# Side-chain swaps in a nanobody against HPr

The target is the phosphocarrier protein HPr: MITEHIKVKNEEGLHARPASKFVKKANSYRSNIEIIFKDLRADGKSIMGVMSLGIRRGDKITLKIDGPDEEKARQELIDFFQAGLVKS

The starting binder is a 119-residue nanobody: EVQLVESGGGVVQPGGSLRLSCAASGSNSGFVFAYWYRQAAGIERELIAMILDNGRTSYVDSVKGRFTISRDNSENTMYLQMNSLRAEDTGLYYCAAVLGDDDDGPFYWGQGTLVTVSS

The site on HPr is mostly helical. One stretch carries the positively charged R17, K21 and K24 alongside the small A16 and S20, and another presents the hydrophobic I47, M48 and M51. The nanobody meets them with its three binding loops, CDR1 to CDR3, and part of its framework. Residues are numbered sequentially along each chain, without an antibody numbering scheme.

All structures here are computed, and each swap's effect is inferred from the modelled interface rather than measured. Every variant is built on and compared with the incumbent, the best design so far.

## F107I

The binder's F107, in CDR3, rests against HPr's A16. Can isoleucine stand in for the ring?

Prediction: The variant is expected to be a weaker binder, so F107 stays. No reliable pose emerges to show new contacts, but a shorter, branched side chain may cover this spot less well.

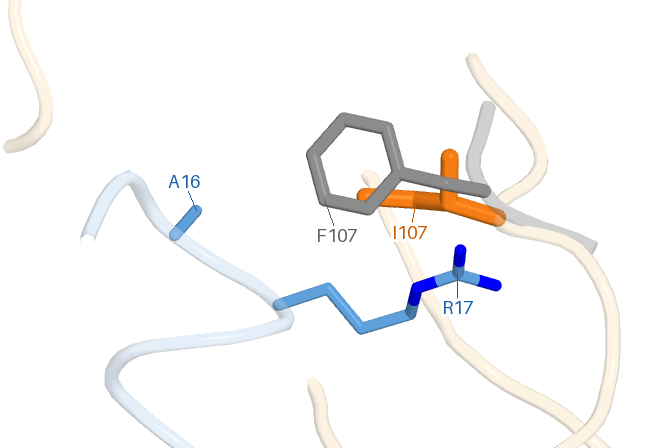
F107I beside target A16 and R17, with the old side chain in gray, the new one in orange and the target's residues in blue. Dashes in these pictures mark polar contacts in a single prediction; the text follows the consensus of the predictions, so the two can differ.

## Y35I

In CDR1, Y35 lies against target A16 and hydrogen bonds to both the A16 backbone and target S20. What happens with isoleucine here?

Prediction: Predicted affinity falls, and tyrosine is kept. The variant's placement is uncertain, though isoleucine's side chain cannot form either hydrogen bond, which is a plausible cost.

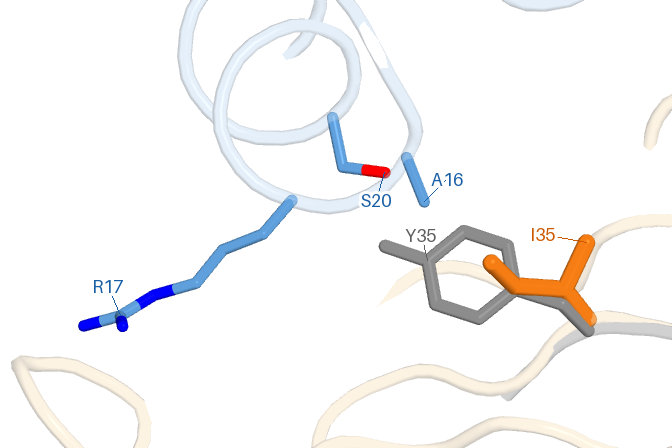
Y35I laid onto the earlier design's pose, with target A16, R17 and S20.

## S58G

S58 in CDR2 touches HPr's M48. Does removing its side chain matter?

Prediction: The swap is predicted to be tolerated, with no real change, and the starting design remains the incumbent. Glycine only grazes target I47 and M48, suggesting that the serine contributes little.

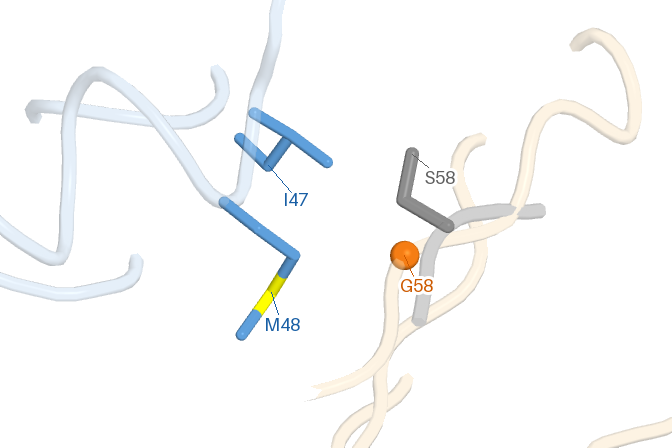
S58G next to target I47 and M48.

## F33D

The ring of F33, in CDR1, lies across target S20, K21 and K24. How does a negative charge fare beside those lysines?

Prediction: Aspartate is expected to hurt and is dropped. The complex cannot be modelled with confidence, but the charge probably fails to make up for the ring's lost packing.

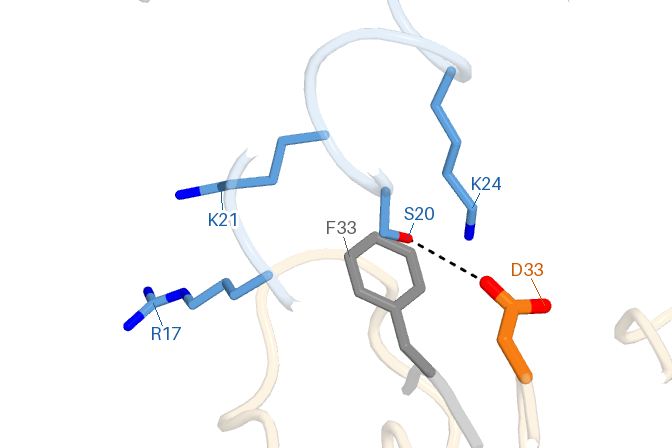
F33D with target R17, S20, K21 and K24.

## S58W

Here the small CDR2 serine that touches target M48 becomes tryptophan. How does the interface respond to the largest side chain?

Prediction: Predicted affinity rises sharply, and this variant becomes the incumbent. W58 settles against target M51, and its neighbours adjust. Binder M50 gains contact with target A16 and M51, framework L47 trades target M48 and M51 for A16, and binder R56 loses its hydrogen bond to target N27. The broad ring likely buries hydrophobic surface that neither serine nor glycine can cover.

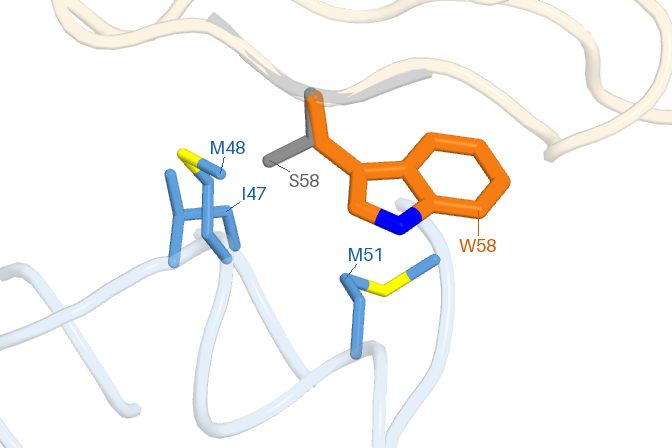
S58W with target I47, M48 and M51, the old binder laid onto the new pose.

## M50T

With W58 in place, M50 in CDR2 contacts target A16, I47 and M51. Can threonine do the same job?

Prediction: This is expected to be a much weaker binder, so M50 stays. Threonine merely brushes target S20. Methionine's long, flexible chain seems to fill a nonpolar space that a short, polar one leaves open.

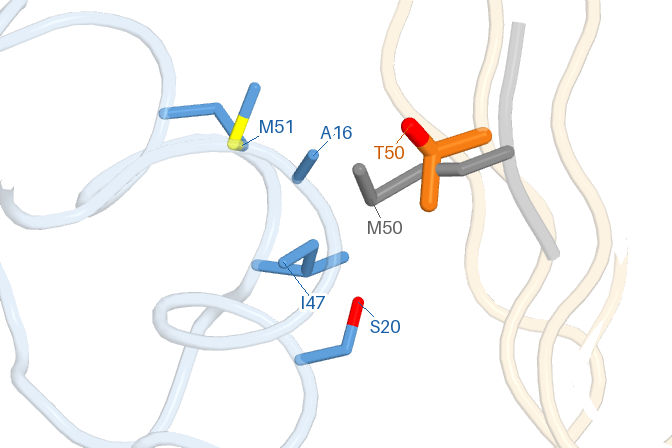
M50T among target A16, S20, I47 and M51.

## D102Q

D102 belongs to a run of aspartates in CDR3 and has no lasting contact with HPr. What does neutral glutamine change?

Prediction: Predicted affinity is about the same, and the swap is not kept. Q102 finds no steady partner either. Binder D104 loses its salt bridge to target K21, apparently at little cost.

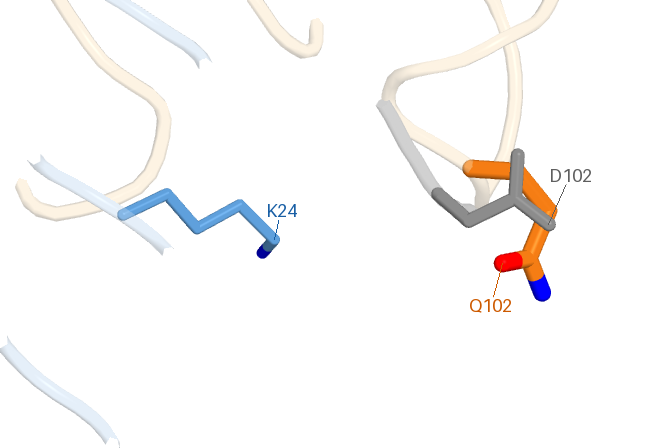
D102Q shown with target K24.

## Y35M

In the incumbent, Y35 sits against target A16 and hydrogen bonds to target S20. Would flexible methionine suit this position?

Prediction: The swap is predicted to be very damaging and is set aside. There is no dependable pose to inspect, but methionine lacks both the flat ring and the hydroxyl, and either loss could matter.

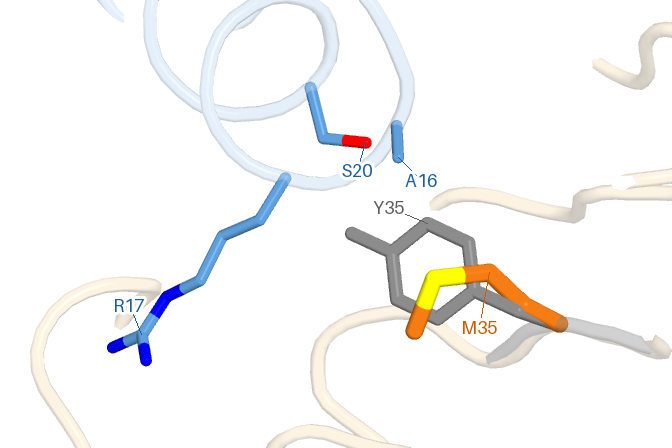
Y35M placed on the earlier design's pose, beside target A16, R17 and S20.

## F33D alongside W58

Binder F33 still covers target S20, K21 and K24. How does aspartate fare now that the binder carries W58?

Prediction: Predicted affinity falls again, and F33 remains. This time the contacts can be read: D33 hydrogen bonds to S20 and forms a salt bridge with K24. Binder Y35 gains contact with target R17, while binder M50 and L52 lose target A16 and V23, respectively. The new polar bonds appear to be worth less than the packing they replace.

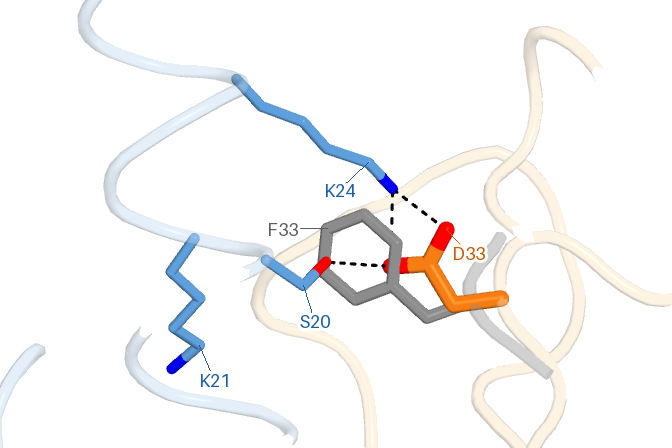
F33D near target S20, K21 and K24.

## Y35D

Binder Y35 touches target A16 and bonds to S20, close to the positive R17. Could aspartate serve here?

Prediction: It is expected to hurt badly, so the incumbent stands. No trustworthy pose results. Aspartate may be too short to reach tyrosine's partners, and partly burying a charge is generally costly.

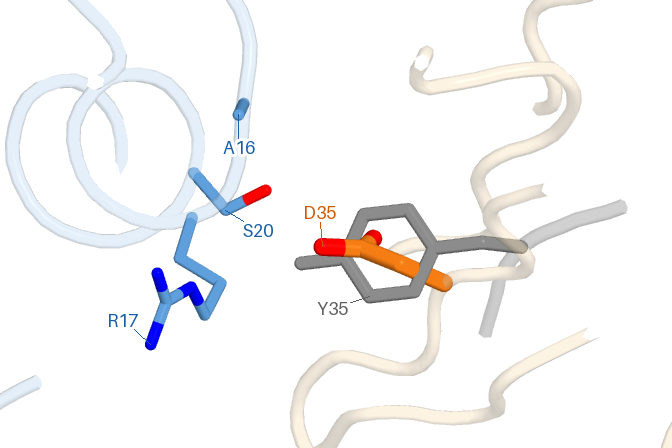
Y35D with target A16, R17 and S20.

## Y35Q

Glutamine is longer than aspartate, uncharged and able to hydrogen bond. Can it take over Y35's contacts with target A16 and S20?

Prediction: Predicted affinity falls steeply, and Y35 is retained. The binding geometry is again uncertain. With hydrophobic, charged and neutral polar replacements all losing, the position probably depends on tyrosine's combination of shape and hydrogen bonding.

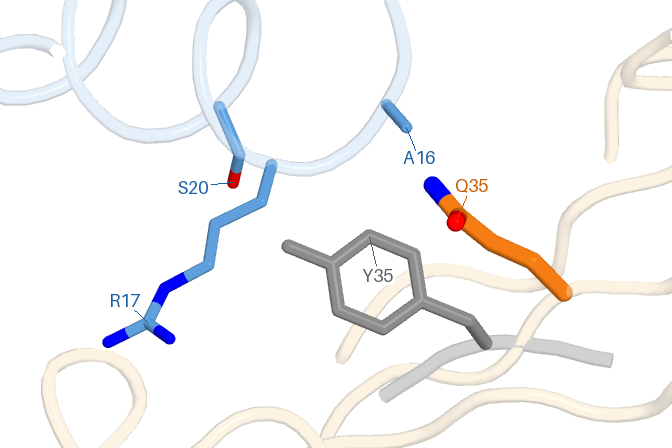
Y35Q beside target A16, R17 and S20.

## F33Y

Tyrosine keeps the ring that binder F33 lays over target S20, K21 and K24. What does the added hydroxyl do?

Prediction: The variant is expected to be a weaker binder and is not adopted. Y33 touches the same residues, so the contacts do not explain the loss.

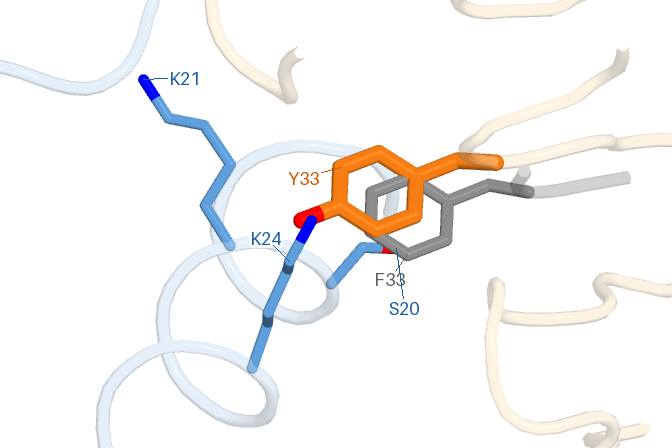
F33Y against target S20, K21 and K24.

## F33T

Threonine offers a methyl and a hydroxyl on a compact frame. Can it replace the F33 ring against target S20, K21 and K24?

Prediction: This swap is predicted to be severely damaging, leaving the incumbent unchanged. The pose is unresolved, but threonine is probably too small to lie along the lysines' hydrocarbon stems as phenylalanine can.

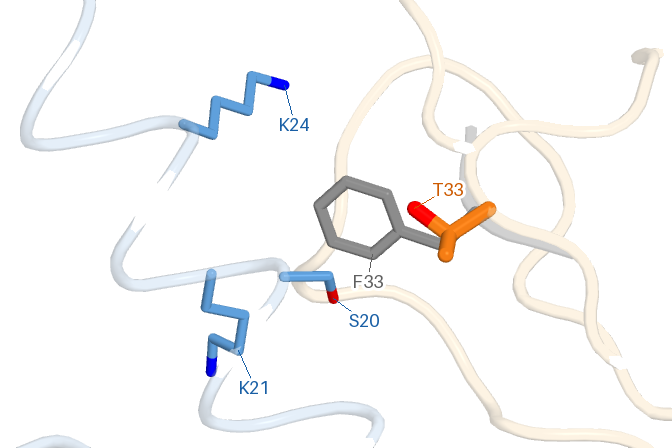
F33T with target S20, K21 and K24.

## V98D

V98, in CDR3, leans on target R17. What follows when this nonpolar residue becomes an acid?

Prediction: The swap is expected to help, and D98 joins W58 in the incumbent. Aspartate keeps the contact with R17 and adds a salt bridge to it, the likely source of the gain.

Nearby, binder Y35 picks up contact with R17, and binder D103 moves a backbone hydrogen bond from R17 to target K21. Salt bridges from binder D53 to target K24 and from binder D104 to K21 are lost.

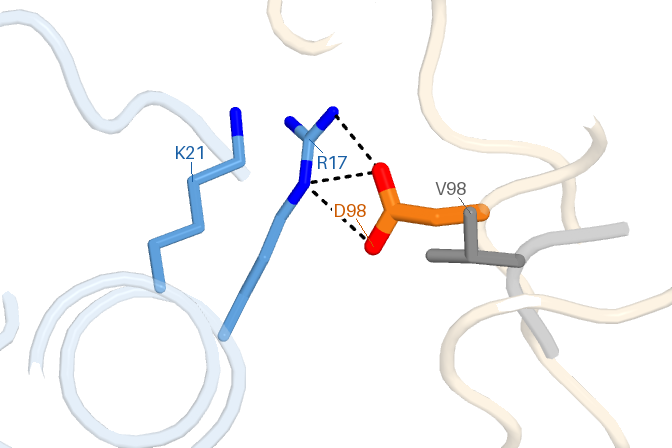
V98D next to target R17 and K21.

## D98I

Binder D98 now both touches target R17 and pairs with its charge. Would isoleucine, with more nonpolar surface, do as well?

Prediction: Predicted affinity falls, so D98 stays. I98 still meets R17 but cannot form the salt bridge. Other contacts shift both ways: binder D53 regains its bridge to target K24, for example, while binder L52 loses target S20. That both valine and isoleucine trail aspartate suggests charge is what counts here.

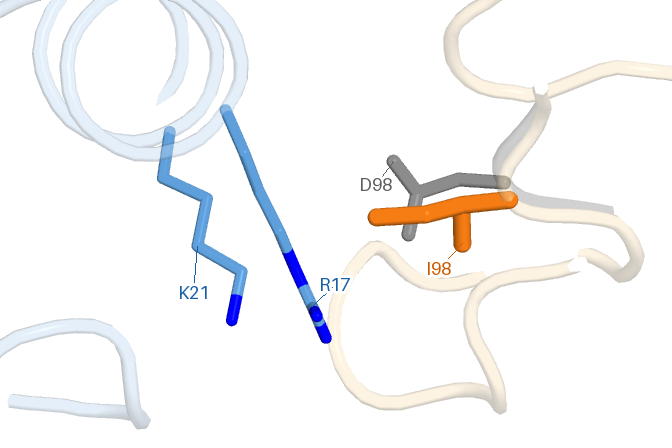
D98I beside target R17 and K21.

## D103G

In CDR3, D103 has a backbone hydrogen bond with target K21 and a salt bridge to target K24. What if its side chain goes?

Prediction: The swap is expected to make little difference and is not carried forward. Glycine preserves the backbone bond, and binder D53 takes up a salt bridge with K24, which may offset the missing one.

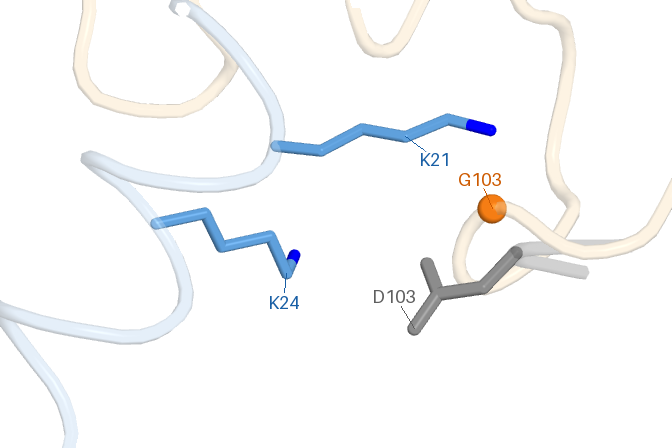
D103G with target K21 and K24.

## R56Q

In the incumbent, R56 of CDR2 only skims target I47. How does the shorter, neutral glutamine compare?

Prediction: The variant is expected to be a stronger binder and becomes the incumbent. Q56 nestles against I47 and hydrogen bonds to the target backbone at K45 and I47, while binder D53 recovers its salt bridge with target K24. An amide can both donate and accept hydrogen bonds, which probably suits this exposed backbone better than arginine does.

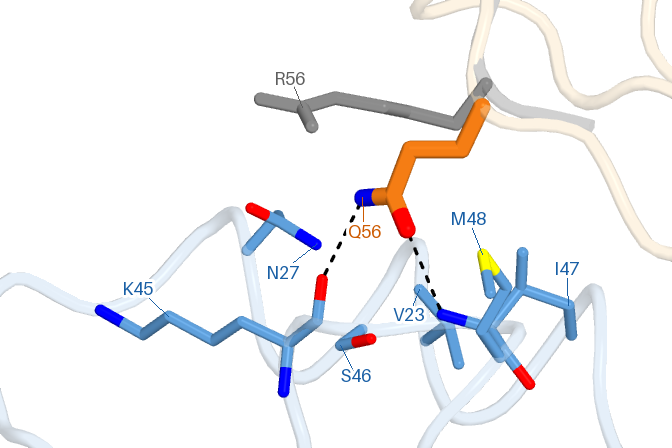
R56Q among target V23, N27, K45, S46, I47 and M48.

## Q56I

Binder Q56 bonds to the backbone of target K45 and I47, and also packs against the hydrophobic I47. Does a purely nonpolar side chain suit that setting?

Prediction: Isoleucine is expected to hurt, and Q56 is kept. I56 makes only glancing contact with I47, and the backbone bonds disappear, the likeliest cause. Binder Y35 and M50 also lose target A16, and binder D53 loses its bridge to K24. New salt bridges from binder D98 and D103 to the target's lysines apparently do not compensate.

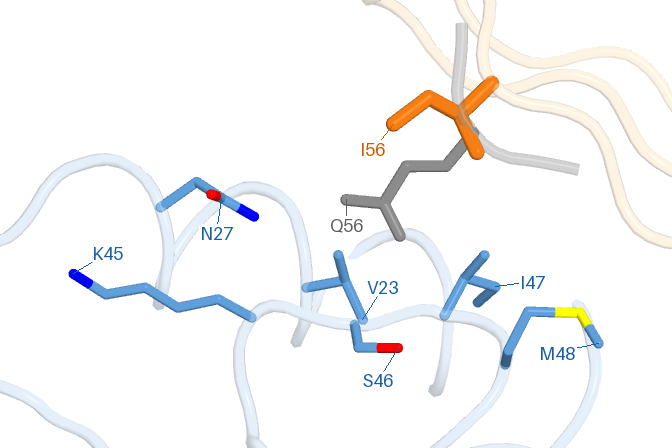
Q56I with target V23, N27, K45, S46, I47 and M48.

## The resulting design: R56Q + S58W + V98D

The best design overall carries R56Q + S58W + V98D. Its interface is modelled with confidence, and it is expected to be a much stronger binder than the start.

Its sequence is: EVQLVESGGGVVQPGGSLRLSCAASGSNSGFVFAYWYRQAAGIERELIAMILDNGQTWYVDSVKGRFTISRDNSENTMYLQMNSLRAEDTGLYYCAADLGDDDDGPFYWGQGTLVTVSS

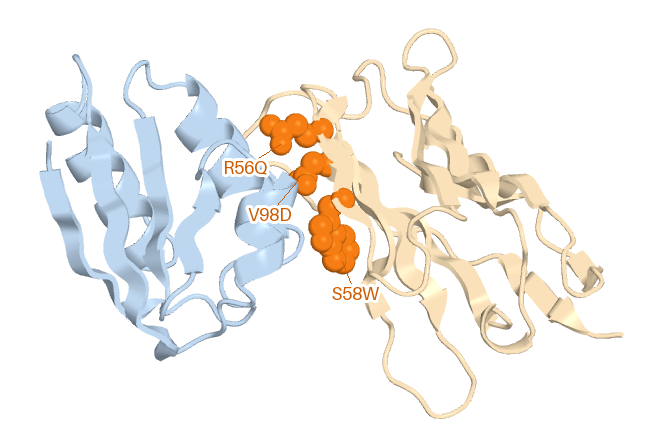
The whole final complex, with HPr in pale blue, the nanobody in pale orange and the side chains changed by R56Q + S58W + V98D as orange spheres.

## What HPr wants from a binder

Over HPr's I47 and M51, the predictions favor large hydrophobic side chains: tryptophan at binder position 58 and methionine at 50, which also reaches target A16. Beside that patch, they favor glutamine at 56, able to hydrogen bond to the target backbone at K45 and I47.

Along the target stretch from A16 to K24, they favor two particular aromatics, phenylalanine at binder position 33 and tyrosine at 35. Every replacement tried at either lowers predicted affinity, even the conservative F33Y. Phenylalanine is also preferred to isoleucine at 107.

Negative charge is predicted to help selectively. Aspartate at binder position 98, paired with target R17, is favored over valine and isoleucine, whereas the acid at either 102 or 103 can go with little predicted effect. The swaps to avoid are those that shorten M50, make 56 or 98 nonpolar, or give up an interface ring, even for a charge that complements the target.